# Editing a nanobody against a Methylophilaceae DUF4440 protein

The target was a DUF4440 domain-containing protein from Methylophilaceae.

Target sequence: MTNSDFNAVATQLNQAWDAAFNVKDHAQVVSFYDDEATVLPAGAGQVNGKDALLTFWQGAIASGIVDHKLELIHAEADGNLAFQRGHWSAAVVNAEGQRQSFSGNVHLLYRKQADGNWKLLSHIWN

Starting nanobody, numbered sequentially along the chain: QVQLQESGGGLVQAGGSLRLSCAASGGTLSNYPIGWFRQAPGKEREFVAASSWSGSSTYYADSVRGRFTISRDNAKNTVYLEMNSLKPEDTAVYYCAAGAQLLGDPRLLANYNFWGQGTQVTVSS

The predicted pose of the binder on its target:
């Protein structure tokens, strides 16, 4: 797969991930992850495996994070592995109705599944 | 939405100790960074202490470092503020607050979305 081909795939994966998060469907969010996935949150310990990922993403939604967006900068695939570098952004609305925005850099590693779909194996941001 | 209730306040002589509790309902406290803030009469609410959602990082205002300790008990869905060597200047209403997992600077009250009703601490000389 050429580099330009995976940029389109990563863009579609970003849109699907964002849509699931933004409708507050944490189970759908976790469905994008490989069974052996690790999430590496900024300022916290790592989250390993699907059961922990369910708890983590449910917590992120429950804590009030909204308007999540992944923006692709660059993506490449080689064989059954691929990566993206990108930016993420999100917001929180506090109890007084004030909106606060957050953003940072994100790196996503994917593994190709037996059915040909790509799943997240590693997800880190700052 | 998570709802927070502080307890453990009261009257104590200078040099004494209190432990404040912040109990949650409608949510699980391990999903949230938690901060303690205080407000004396006529003053702005100010940062006291905070704990990241995992508990791996803790933060203290300089005025309380070494005297106060924040801790978590996930089995009881509760966060504590242990206050030792209390001074009259510690007299205030103490609030616990919960933020989002992507919390920015933990010392800024604007980064916290859910607040308790407060508990009064009075330190007499």
């Amino acid at each position: 797969m050429t580099n330009s081909d995976f940029n389109a795939v990563a863009t579609q994966l970003n849109q699907a991930w964002d849509a699931a998060f933004n409708v507050k469907d944490h189970a759908q969010v976790v469905s994008f992850y490989d069974d052996e996935a690790t999430v590496l949150p900024a300022g916290a310990g790592q989250v390993n495996g699907k059961d922990a990922l369910l708890t983590f993403w449910q917590g992120a939604i429950a804590s009030g994070i909204v308007d999540h967006k992944l923006e692709l900068i660059h993506a490449e695939a080689d064989g059954n592995l691929a990566f993206q570098r990108g930016h993420w952004s999100a917001a929180v609305v506090n109890a007084e109705g004030q909106r606060q925005s957050f953003s940072g850099n994100v790196h996503l590693l994917y593994r190709k599944q037996a059915d040909g779909n790509w799943k997240l194996l590693s997800h880190i941001w700052n | 939405q998570v709802q927070l209730q502080e307890s453990g306040g009261g009257l104590v002589q200078a040099g004494g100790s209190l432990r404040l509790s912040c109990a949650a309902s409608g949510g699980t406290l391990s999903n949230y960074p938690i901060g303690w803030f205080r407000q004396a009469p006529g003053k702005e609410r100010e940062f006291v202490a905070a704990s990241s959602w995992s508990g791996s990082s803790t933060y203290y205002a300089d005025s309380v470092r070494g005297r106060f300790t924040i801790s978590r008990d996930n089995a009881k869905n509760t966060v504590y503020l242990e206050m030792n060597s209390l001074k009259p200047e510690d007299t205030a209403v103490y609030y616990c607050a919960a933020g989002a997992q992507l919390l920015g600077d933990p010392r800024l009250l604007a980064n916290y979305n859910f607040w308790g009703q407060g508990t009064q601490v009075t330190v007499s000389s």

All structures and binding outcomes here came from prediction rather than measurement.

## Round 1: Trp53Thr and Leu102Ile

The nanobody's Trp53, in CDR2, lay against target Phe56, while Leu102, in CDR3, touched target Ile65, Trp88 and Trp125. With Trp53Thr and Leu102Ile, predicted binding weakened. The variant could not be placed reliably. Losing the large indole or branching residue 102 nearer its backbone could each have spoiled a hydrophobic fit.

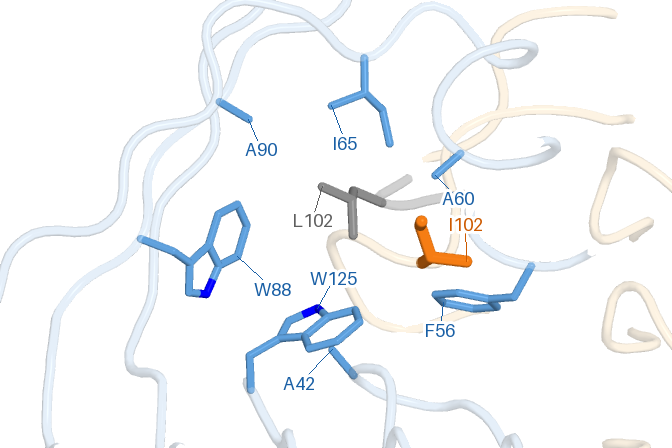
Leu102Ile near target Ile65, Trp88 and Trp125, with the old side chain gray, the new one orange and target residues blue. The close-ups each come from a single predicted structure, whose polar contacts are dashed; some don't hold up in repeat predictions, and the text doesn't count them.

## Round 2: Asn31Gln and Tyr32Ile

In CDR1, Asn31 and Tyr32 rested on a target helix, at Gly59 and Ser63 respectively. Predicted affinity for Asn31Gln with Tyr32Ile fell below that of the working design, still the starting nanobody. No dependable pose emerged. A longer amide or the missing ring may have fitted the helix less well.

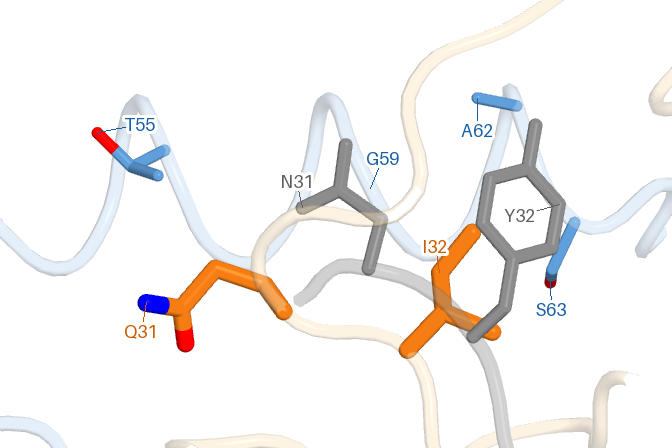
Asn31Gln and Tyr32Ile beside target Gly59 and Ser63.

## Round 3: Ser56Tyr and Tyr112Leu

Ser56, in CDR2, grazed target Ala44, and Tyr112, in CDR3, had no lasting target contact. Together, Ser56Tyr and Tyr112Leu were predicted to disfavor binding. The pose was uncertain. Tyrosine might have crowded the target loop, or Tyr112 might have supported CDR3 from within.

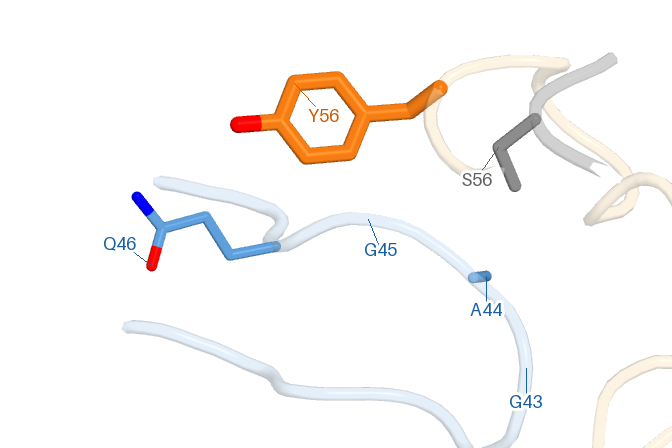
Ser56Tyr near target Gly43, Ala44 and Gly45.

## Round 4: Tyr32Gln and Leu102Tyr

Tyr32Gln removed the ring beside target Ser63, and Leu102Tyr enlarged the residue against target Ile65, Trp88 and Trp125. The pair left the nanobody a weaker predicted binder. Without a trustworthy complex, crowding among the target's tryptophans was only one possible explanation.

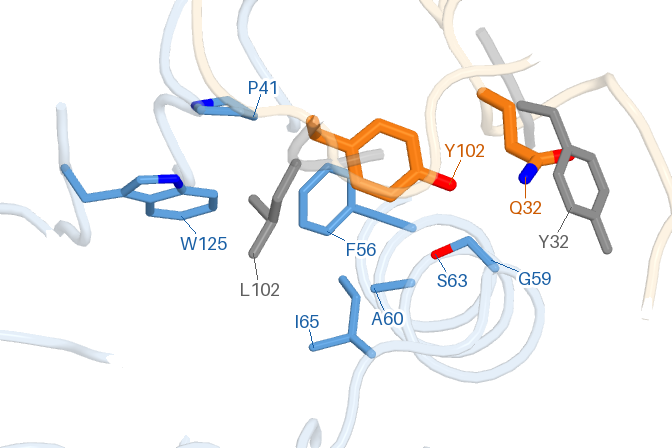
Leu102Tyr and Tyr32Gln near target Ser63, Ile65 and Trp125.

## Round 5: Tyr32His and Asn113Glu

Tyr32His put a smaller ring by target Ser63, and Asn113Glu replaced a CDR3 residue touching target Val92. Modelled binding deteriorated relative to the working design. The binding geometry was unresolved, though a carboxylate beside a nonpolar valine could have been costly to desolvate.

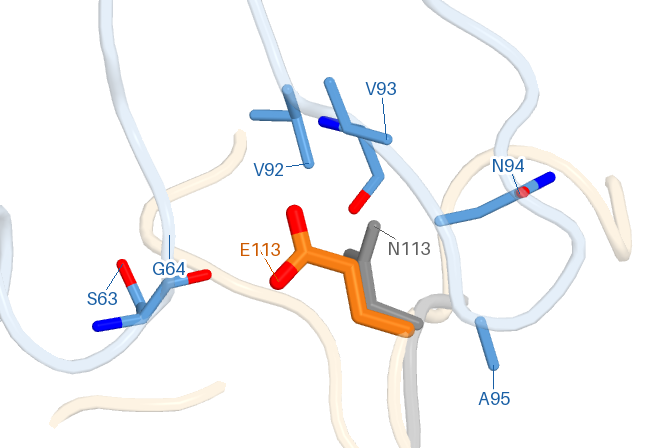
Asn113Glu near target Val92 and Asn94, with the variant laid onto the earlier design's pose.

## Round 6: Tyr32Phe and Ala100Asp

Tyr32Phe removed only the hydroxyl from the residue on target Ser63, while Ala100Asp charged a CDR3 position resting on target Ile65. Computed binding strength dropped. No convincing placement was found. Pressing aspartate against isoleucine seemed the harsher change, but the hydroxyl could also have mattered.

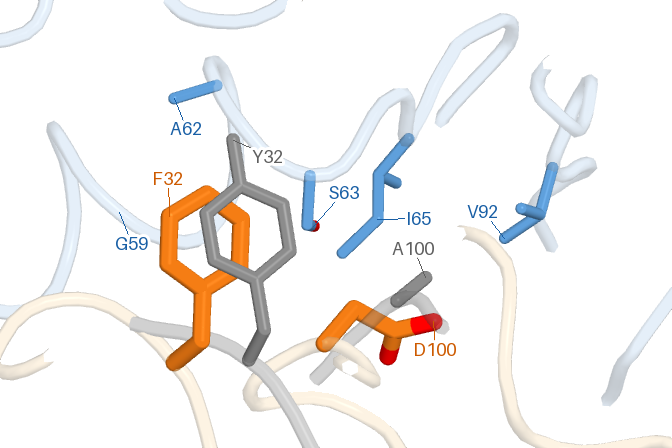
Ala100Asp and Tyr32Phe near target Ser63 and Ile65.

## Round 7: Tyr32Thr and Ala110Gly

Tyr32Thr shortened the side chain meeting target Ser63, and Ala110Gly trimmed a CDR3 residue that only brushed target Gln100. Predicted affinity declined from the working design. The model gave no firm pose. Threonine may have lacked reach, or glycine may have loosened CDR3.

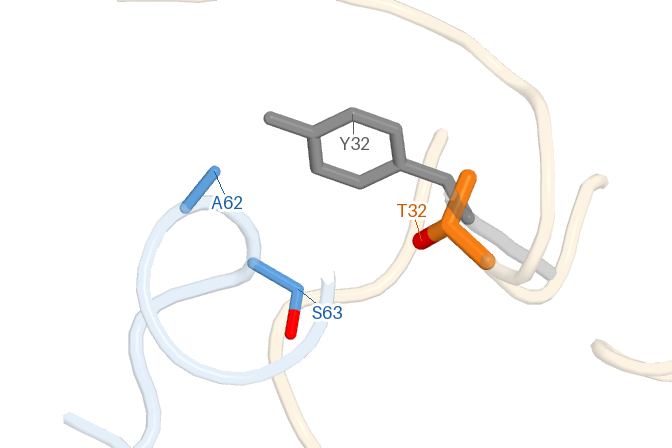
Tyr32Thr beside target Ala62 and Ser63, with the variant laid onto the earlier design's pose.

## Round 8: Leu102Arg and Gly104Arg

Leu102 sat against target Ile65, Trp88 and Trp125, and its CDR3 neighbor Gly104 skimmed target Phe102. Leu102Arg with Gly104Arg disfavored binding in the prediction. The complex was poorly defined, plausibly because long, charged side chains were hard to accommodate in this hydrophobic patch.

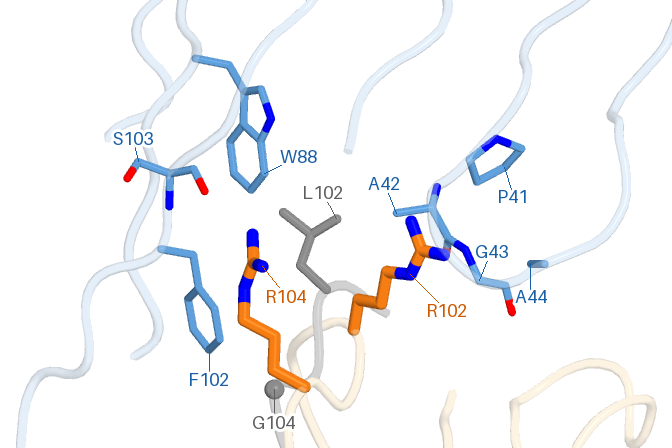
Leu102Arg and Gly104Arg near target Trp88 and Phe102, with the variant laid onto the earlier design's pose.

## Round 9: Leu102Ser and Asn113Ala

Leu102Ser shrank the residue on target Ile65, Trp88 and Trp125, and Asn113Ala shrank the one on target Val92. The result was a far stronger predicted binder, which became the working design.

Ser102 touched target Phe56 and made a backbone hydrogen bond to target Trp125, while Ala113 met target Asn94. The unedited Leu103 now nestled against target Ile65, Trp88 and Phe102. A small residue at 102 may have let CDR3 settle differently, handing the hydrophobic role to the next leucine in a way that isoleucine, tyrosine and arginine could not. Neither edit was tested alone, however.

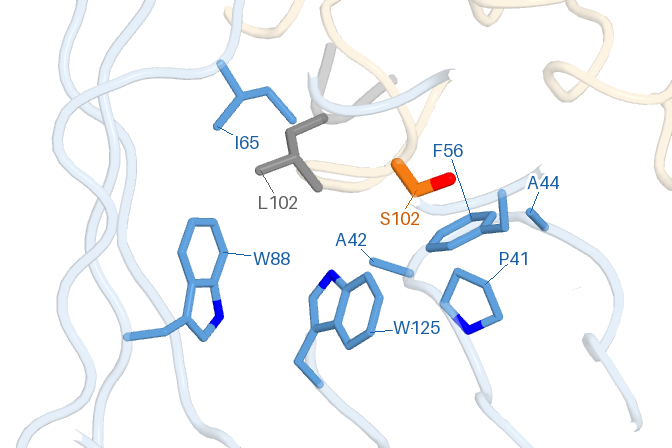
Leu102Ser among target Phe56, Ile65, Trp88 and Trp125.

## Round 10: Tyr32Trp and Gly104Phe

Tyr32 still touched target Ser63, and Gly104 now lightly met target Ala42 and Gly43. With Tyr32Trp and Gly104Phe, predicted binding deteriorated sharply. No reliable pose remained. Either ring could have been too bulky, and position 104 may have needed glycine's backbone freedom, consistent with the earlier arginine variant.

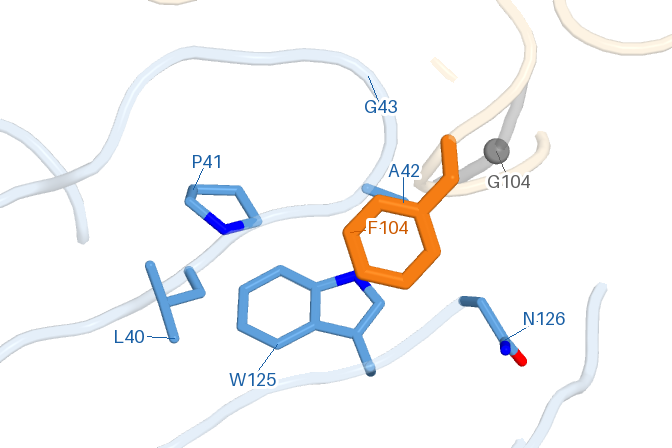
Gly104Phe near target Ala42 and Gly43, with the variant laid onto the earlier design's pose.

## Round 11: Ala100Thr and Ala113Phe

The nanobody's Ala100 and Ala113 lay against target Ile65 and Asn94, respectively. For Ala100Thr with Ala113Phe, computed binding strength fell steeply. The variant had no credible placement, so I could only infer that at least one site had little spare room.

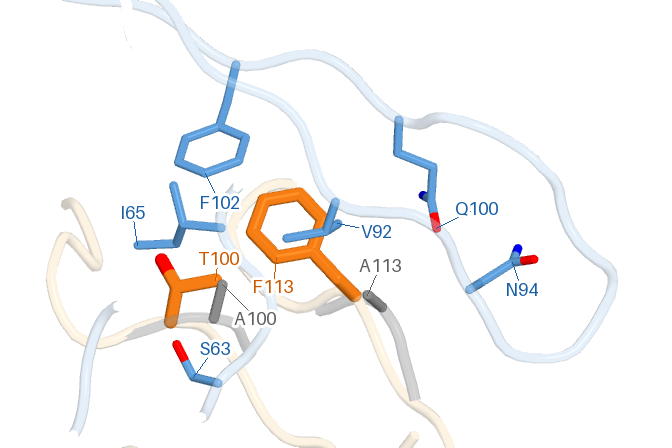
Ala113Phe and Ala100Thr near target Ile65, Val92 and Asn94.

## Round 12: Ser56Asp and Ser57Arg

In the working design, both of these CDR2 serines hydrogen-bonded to the backbone of target Gly45. Predicted affinity improved with Ser56Asp and Ser57Arg, and both were carried forward.

Asp56 kept its hydrogen bond, while Arg57 instead lay along target Ala44 and Gly45. In CDR3, Ala113 gained contact with target Val92 and Phe114 lost target Ala95. A short polar residue probably suited the exposed backbone, with arginine's long chain covering more of the loop, though their contributions could not be separated.

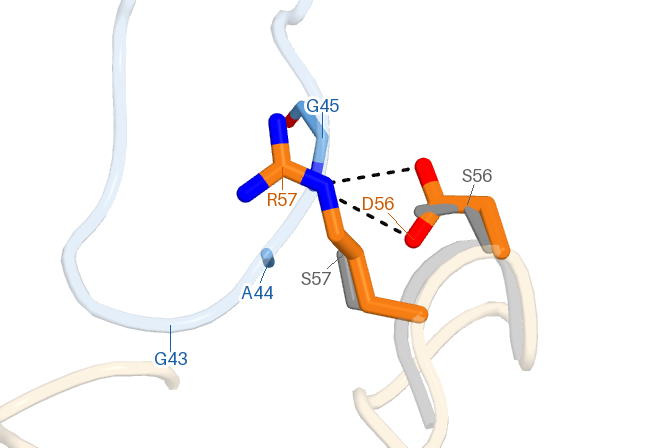
Ser57Arg and Ser56Asp beside target Gly43, Ala44 and Gly45.

## Round 13: Trp53Tyr and Gln101Leu

Trp53 touched target Thr55 and Phe56. Gln101, in CDR3, touched target Phe56 and Ala60 and made a backbone hydrogen bond to target Ser63. Trp53Tyr with Gln101Leu was roughly binding-neutral in the prediction and was not kept.

Tyr53 retained target Phe56 but exchanged Thr55 for Ala44. Leu101 preserved glutamine's contacts and added target Gly59, and Ser102 gained a hydrogen bond to the backbone of target Ala42. Another aromatic apparently could serve at 53, and the backbone bond at 101 needed no side-chain amide.

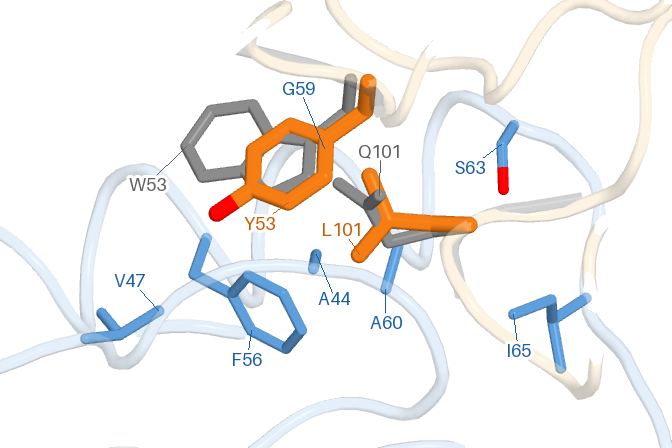
Gln101Leu and Trp53Tyr near target Ala44, Phe56, Ala60 and Ser63.

## Round 14: Thr28Ser and Gln101Leu

Thr28, in CDR1, had no persistent target contact, while Gln101 met target Phe56, Ala60 and Ser63. Swapping in Thr28Ser and Gln101Leu gave a weaker predicted binder. Ser28 also stayed off the target, and Leu101 made the same contacts as in round 13, so the contacts did not explain the decline.

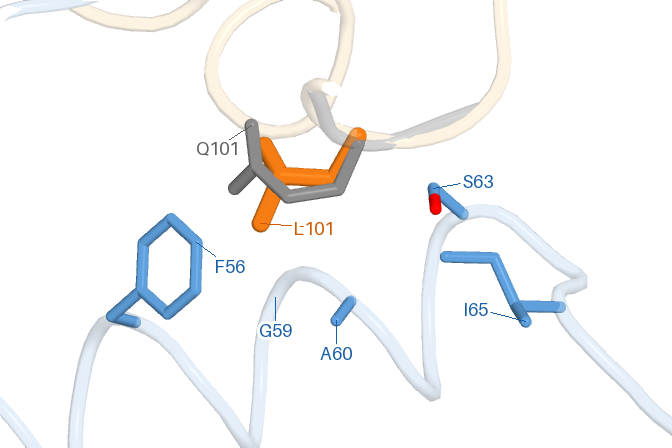
Gln101Leu against target Phe56, Gly59, Ala60 and Ser63.

## Round 15: Tyr32Ile and Ser102Gly

Tyr32 rested on target Ser63, and Ser102 made its backbone hydrogen bond to target Trp125. With Tyr32Ile and Ser102Gly, modelled binding deteriorated greatly. The pose became uncertain. Glycine could in principle make the same bond but may have left CDR3 too flexible. Tyr32Ile, also present in round 2, was equally suspect.

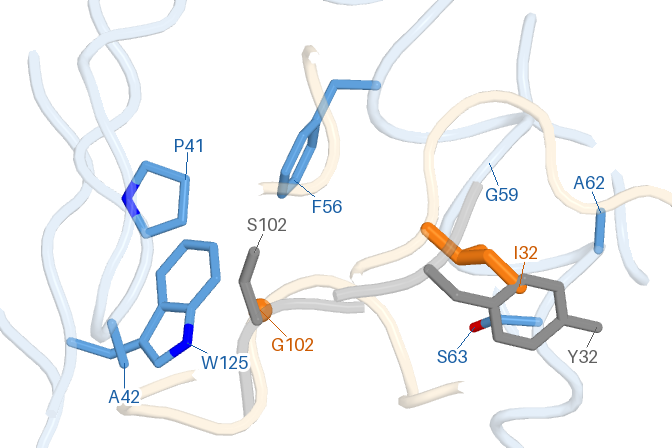
Ser102Gly and Tyr32Ile near target Phe56, Ser63 and Trp125.

## What this target wants

The best design came from round 12 and carried Ser56Asp, Ser57Arg, Leu102Ser and Asn113Ala. Its interface was confidently modelled, and its predicted binding far exceeded that of the start.

Final sequence: QVQLQESGGGLVQAGGSLRLSCAASGGTLSNYPIGWFRQAPGKEREFVAASSWSGDRTYYADSVRGRFTISRDNAKNTVYLEMNSLKPEDTAVYYCAAGAQSLGDPRLLANYAFWGQGTQVTVSS

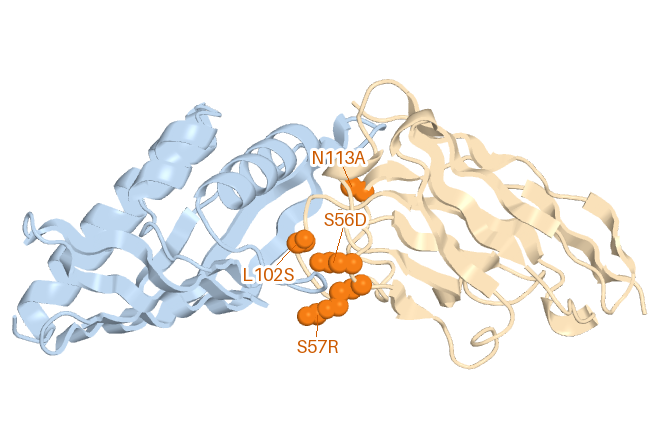
The whole final complex, with the target pale blue, the nanobody pale orange and side chains that differ from the start as orange spheres.

The predictions favored a CDR3 with Leu103 against the target's hydrophobic Ile65, Trp88 and Phe102, next to a small Ser102 whose backbone bond reached target Trp125. Alanine suited nanobody positions 100 and 113, facing target Ile65 and Val92, and glycine suited 104. The unedited Phe114 covered target Val92 and Asn94, and framework Gln1 hydrogen-bonded to the target backbone at Val93 to Ala95.

Along the target helix, the models favored an aromatic at nanobody position 53, with Gln101 on target Phe56 and Ala60, Asn31 on target Gly59 and Tyr32 on target Ser63. Every variant replacing Tyr32 had weaker predicted binding, although each carried a second edit. On the target's Gly43 to Gly45 loop, they favored the short polar Asp56 and long Arg57, alongside the nanobody's Ser52, Tyr59 and Pro106.

The predictions argued against bulk or charge at nanobody positions 100, 102, 104 and 113, a large ring at 56, and glycine at 102. Since every round paired its edits, these preferences remained inferences about individual positions.